Fitting a nanobody to a glutaredoxin domain-containing protein

The site on this glutaredoxin domain-containing protein mixes oily side chains with charged and polar ones. Covering oily surface is generally favorable, but polar groups pulled away from water need new partners, so a binder has to balance both. Structures and binding effects here are model predictions, and experiments might show otherwise.

Target: MDDKKVLMITKIGCPYCERAKVVLNEALGGKYNDQIEFFVRENDMDRFGELKEKYQFLTVPTFIDKKTGAVLSDSKEETITDFMKEAVGY

Starting nanobody: EVQLVESGGGLVQPGRSLTLSCAASGFTFRIYAMGWYRQAPGKQRELVAAIRGVVTEYADSVKGRFTISRDNAKNSIYLQMNSLRPEDTALYYCARITTLRDRKVHVWGQGTQVTVSS

Predicted complex (target, then binder):
Amino acid sequence: MDDKKVLMITKIGCPYCERAKVVLNEALGGKYNDQIEFFVRENDMDRFGELKEKYQFLTVPTFIDKKTGAVLSDSKEETITDFMKEAVGY
Amino acid sequence: EVQLVESGGGLVQPGRSLTLSCAASGFTFRIYAMGWYRQAPGKQRELVAAIRGVVTEYADSVKGRFTISRDNAKNSIYLQMNSLRPEDTALYYCARITTLRDRKVHVWGQGTQVTVSS
Repeated sequence: MDDKKVLMITKIGCPYCERAKVVLNEALGGKYNDQIEFFVRENDMDRFGELKEKYQFLTVPTFIDKKTGAVLSDSKEETITDFMKEAVGY
Repeated sequence: EVQLVESGGGLVQPGRSLTLSCAASGFTFRIYAMGWYRQAPGKQRELVAAIRGVVTEYADSVKGRFTISRDNAKNSIYLQMNSLRPEDTALYYCARITTLRDRKVHVWGQGTQVTVSS
């Protein structure tokens, strides 16, 4: 979805990615989910490689603000909340 | 207000070293890419070094002589400039940038002058 403000990059078999999803769905109540493009590495390996080269992240889950290029590689509630507020503006 | 404030410039002899500092405020520092740019008289501003997290990139003309670093606790980036040459003379700018690849600048600092002459 080209209109979504945040890209969330994950992979299959990733416990920290599942923790991040719990933060988004439970702690944040799904508030930001319509603004997130959810991307799974295994669904498009070529695009994953392009994203990794462009944004230079090392681990997943990774959140990217598409407008600014800001990158958060973390699964903690506090850091995800702060990132989403700044990226989405609410 | 987003602010970038450079310091550490000065007049030095060729072969000597300088360290530039850039203090950032008004934004979540650790999630953004940052860079040092320079502008010599009569030339366009050019990227010198960039950093995102632990990943660094350098202009070919400074590789092996300059080192960019960051300290997230101090909201700062640094440029260690060793083996300085007269062609390094320029106004050096700190910048917040999009990515290491496309390097679009969000915010510029005011600049700090580095002059290398005998």

Residues are numbered sequentially along each chain. All mutations lie in the nanobody's binding loops, CDR1 to CDR3. The starting design has no reliable placement on the target, so its contacts are unknown.

1. Problem: Does T98Q, a longer polar side chain in CDR3, help the starting design? Solution: Computed binding goes down. Neither version settles on the target, so contacts cannot say why.

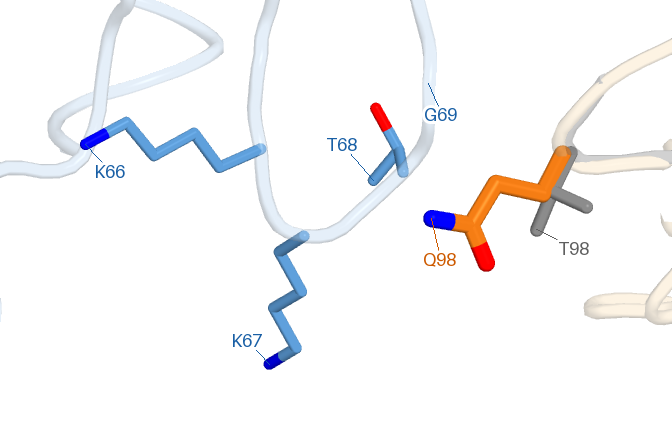
T98Q near target K67, T68 and G69, with the old side chain gray, the new one orange and target residues blue. Only one of the repeated predictions is pictured each time, with dashes for its possible hydrogen bonds; some don't hold up in repeat predictions, and the text doesn't count them.

2. Problem: What if two threonines turn hydrophobic, through T28V in CDR1 and T99L in CDR3? Solution: The pair sends computed binding down. Both hydroxyls are gone, but placement is too uncertain to tell whether that matters.

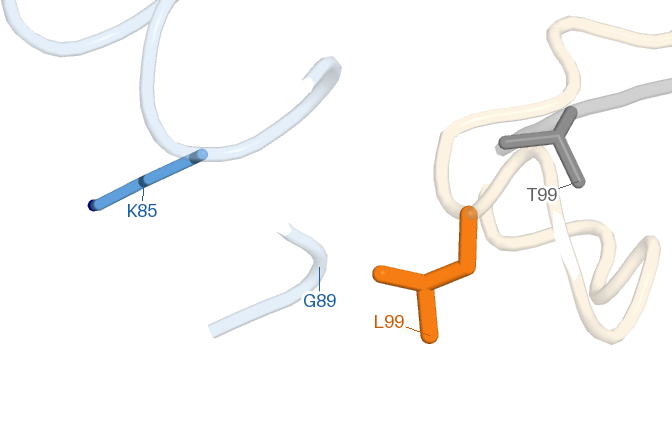
T99L near target K85 and G89, with the old binder overlaid on the new pose.

3. Problem: How do the same positions take T28N and T99Y, which can still form hydrogen bonds? Solution: Again computed binding goes down, with no dependable structure to explain it.

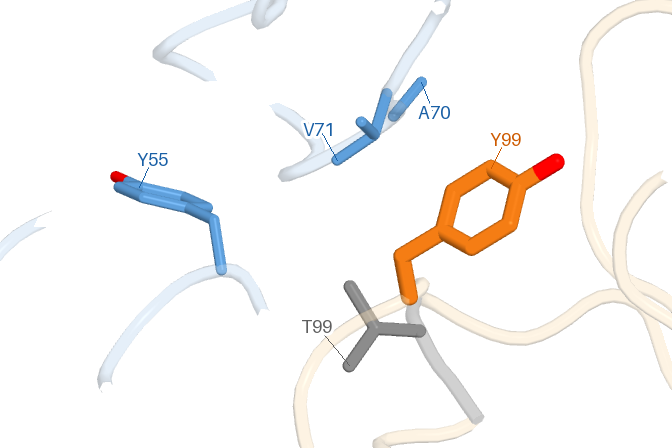
T99Y near target Y55, A70 and V71, with the old binder overlaid on the new pose.

4. Problem: What about T98I, which keeps threonine's branching but drops its hydroxyl? Solution: Computed binding falls, and the candidate remains unplaced. Both larger replacements at this position trail threonine.

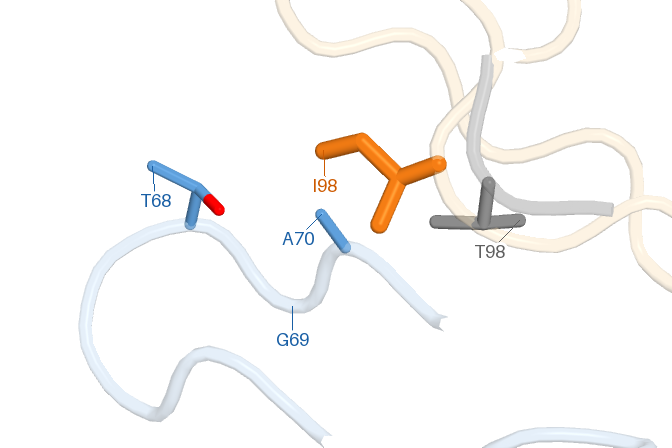
T98I near target T68, G69 and A70, with the old binder overlaid on the new pose.

5. Problem: Does T98V, close to threonine in size, work alongside a positive charge from V55R in CDR2? Solution: This takes computed binding down. Without trustworthy contacts, neither mutation can be singled out.

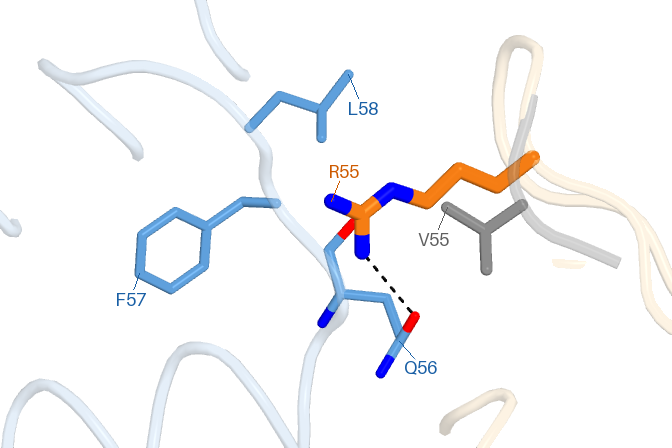
V55R near target Q56, F57 and L58.

6. Problem: What happens when I31L reshapes an oily CDR1 side chain and R52N removes a CDR2 charge? Solution: Computed binding drops, and the interface stays unresolved.

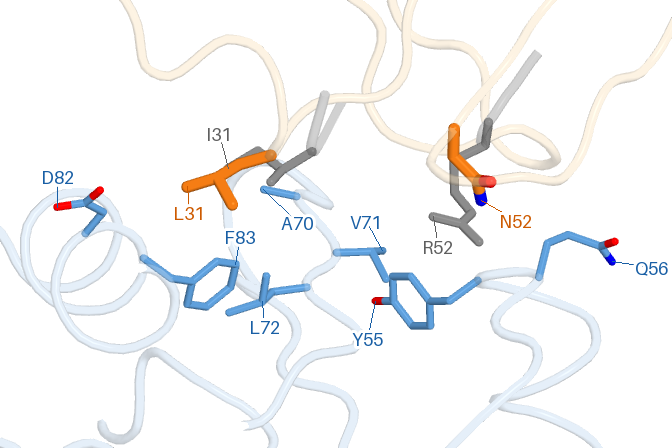
I31L and R52N near target Y55, Q56, V71 and F83.

7. Problem: Is a smaller side chain, T99A, useful in CDR3? Solution: Computed binding goes down. Threonine's hydroxyl or bulk may matter, although no reliable contacts confirm this.

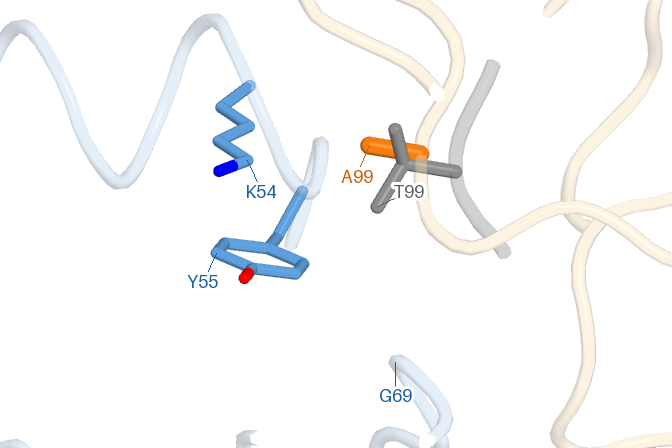
T99A near target K54, Y55 and G69.

8. Problem: How does CDR1 respond to losing charge and oily bulk through R30A and I31T? Solution: Computed binding declines, with no clear structural cause. The starting sequence remains the best design so far.

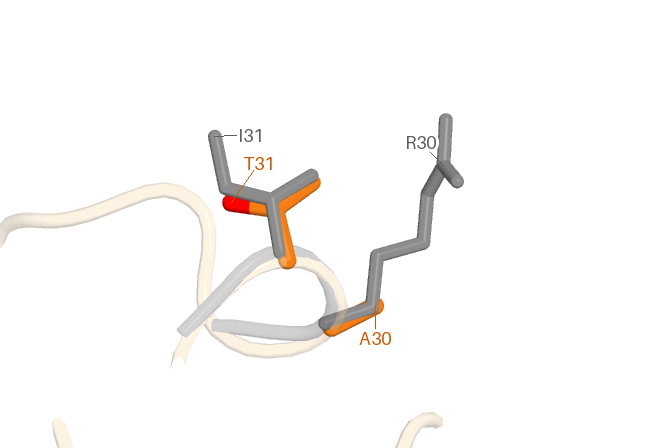
R30A and I31T, with the old binder overlaid on the new pose and no target residue close enough to draw.

9. Problem: What does G53N do by replacing a flexible CDR2 glycine? Solution: Computed binding goes up, and the nanobody now takes a defined position. N53 only grazes target Q56, so the benefit may come from restricting the loop's shape. G53N is carried forward.

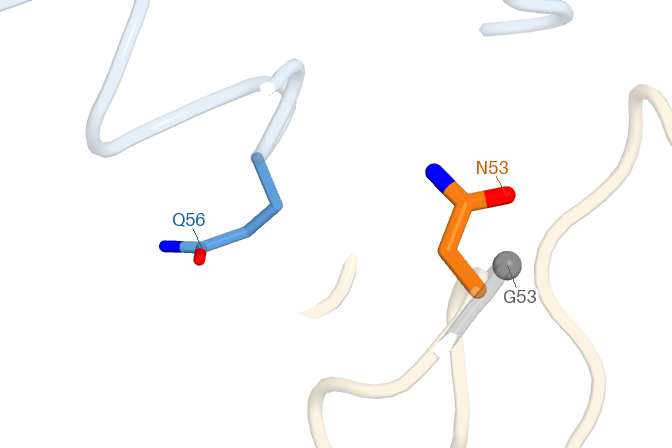
G53N beside target Q56.

10. Problem: In CDR3, T99 rests against target K54 and Y55, while D102 forms a salt bridge with that lysine. What follows from T99S and D102S? Solution: Computed binding goes down sharply, and the defined placement is lost. Serine has neither threonine's methyl nor aspartate's charge, so lost packing, lost attraction or both could be responsible.

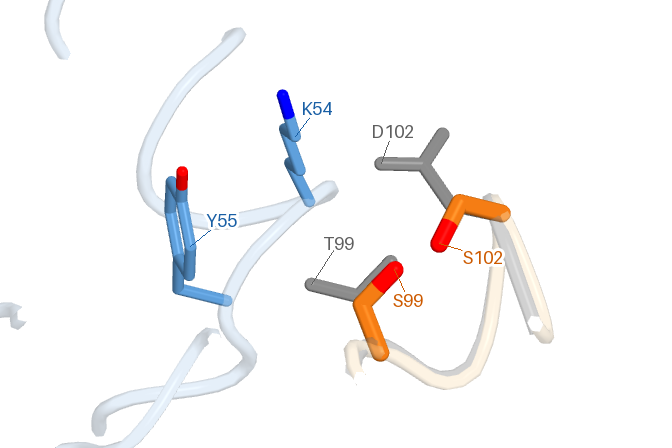
T99S and D102S near target K54 and Y55, with the candidate overlaid on the earlier pose.

11. Problem: Binder R30 brushes target L72, D74 and T79, while binder R101 lies against the similarly positive target K54. Does neutralizing both with R30M and R101Q help? Solution: Computed binding holds roughly level, and neither mutation is kept. M30 has no lasting contact, and Q101 hardly reaches K54. Reduced repulsion may be offset by reduced packing.

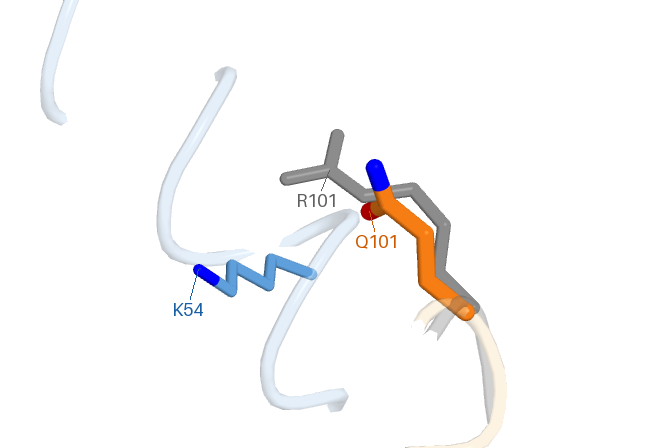
R101Q beside target K54.

12. Problem: Binder I31 sits against target A70, V71, L72 and F83, with a backbone-to-backbone hydrogen bond to V71, while E57 in CDR2 has no steady contact. What do I31R and E57D bring? Solution: Computed binding goes up, making this the best design so far. R31 keeps the backbone bond and packs against V71 and F83, while D57 stays out of steady contact. Binder R52 gains packing with target Q56 but loses V71 and a hydrogen bond to the Y55 backbone. Binder H106 trades its bond to the target T68 backbone for packing against K67. These mixed exchanges do not clearly explain the gain.

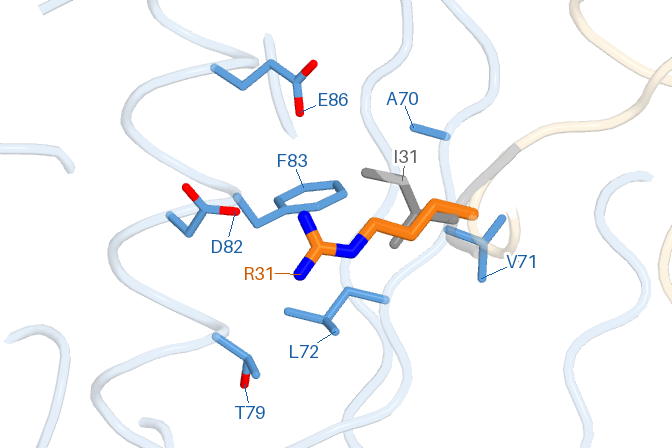
I31R among target A70, V71, L72 and F83.

13. Problem: Binder R52 touches target Q56 and hydrogen-bonds to the G69 backbone, while binder T98 leans on target T68. Do the hydrophobic mutations R52F and T98I suit these spots? Solution: Computed binding falls steeply, leaving no reliable placement. Phenylalanine cannot reproduce arginine's hydrogen bond, a plausible cost, but T98I is unfavorable alone in candidate 4 and may contribute.

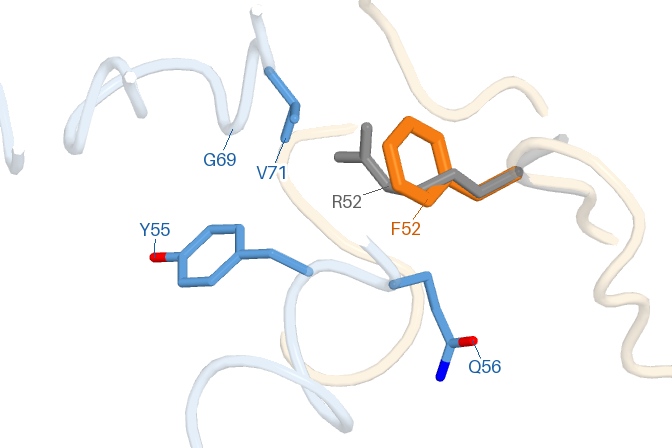
R52F near target Y55, Q56, G69 and V71, with the candidate overlaid on the earlier pose.

14. Problem: Binder V55 shares target Q56 with R52. How does CDR2 take R52N and V55H together? Solution: Computed binding goes far down, and placement again becomes uncertain. Asparagine may be too short to reach the target G69 backbone, or histidine may fit poorly where valine sits.

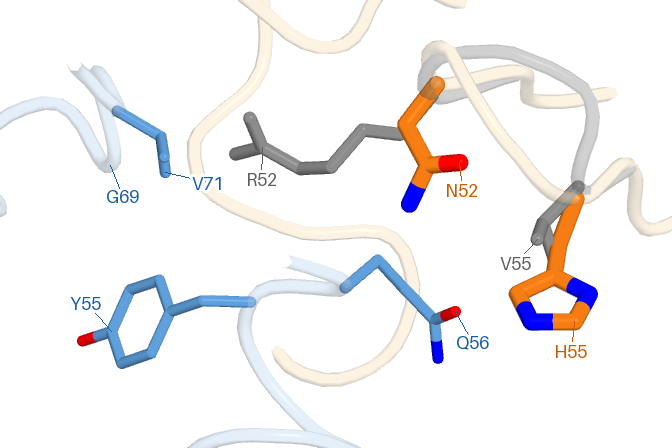
R52N and V55H near target Y55, Q56, G69 and V71, with the candidate overlaid on the earlier pose.

15. Problem: Binder R31 contacts target V71 and F83, and binder R101 still lies against target K54. What comes of R31F and R101I? Solution: Computed binding goes up, and both are kept. F31 packs against target A70, L72 and F83, retaining the V71 backbone bond, while I101 rests on target E53 and K54. Target E86 gains hydrogen bonds with binder T28 and packing with binder Y32. The ring probably suits the oily patch, and isoleucine may preserve packing without repulsion, though their contributions cannot be separated.

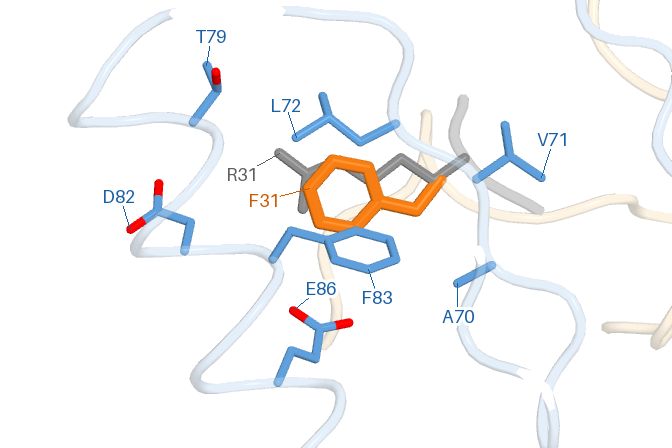
R31F among target A70, V71, L72, F83 and E86.

16. Problem: Binder R30 skims target V71, L72 and T79, and H106 in CDR3 rests on target K67. What is the effect of R30Y and H106N? Solution: The pair moves computed binding up and is retained. Y30 makes the same glancing contacts, N106 hydrogen-bonds to the target T68 backbone, and binder F31 extends its packing to target D82 and E86. The small amide may let the loops seat more closely, but neither mutation is tested alone.

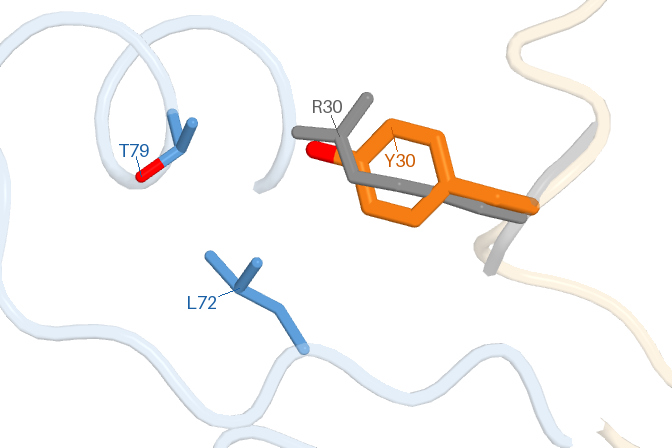
R30Y near target L72 and T79.

Candidate 16 is the best overall, carrying R30Y, I31F, G53N, E57D, R101I and H106N. Its computed binding is far above the start, and its interface is predicted with confidence.

Final nanobody: EVQLVESGGGLVQPGRSLTLSCAASGFTFYFYAMGWYRQAPGKQRELVAAIRNVVTDYADSVKGRFTISRDNAKNSIYLQMNSLRPEDTALYYCARITTLIDRKVNVWGQGTQVTVSS

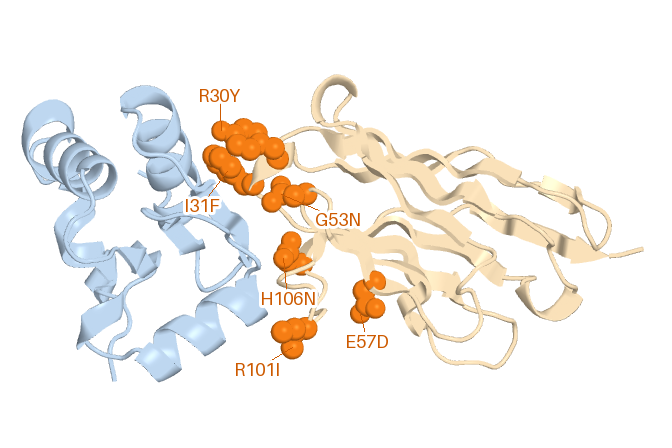
The final complex, with the target pale blue, the binder pale orange and side chains that differ from the start as orange spheres.

For this target, the predictions favor an aromatic anchor with polar contacts around it. In CDR1, F31 covers the target's A70, L72 and F83 patch and bonds to the V71 backbone, while the hydroxyl-bearing T28 and Y32 hydrogen-bond to target E86. In CDR2, they favor a long hydrogen-bond donor, R52, for the target G69 backbone, a compact V55 against target Q56, and asparagine over glycine at 53.

In CDR3, the favored design surrounds target K54 with a small T99, an uncharged I101 and an acidic D102, while T98 and the amide of N106 engage target T68. The clearest things to avoid are replacing R52 and stripping T99 and D102 down to serine, although that evidence comes from paired mutations. The threonines at 98 and 99 are worth keeping, since every candidate that changes either has lower computed binding.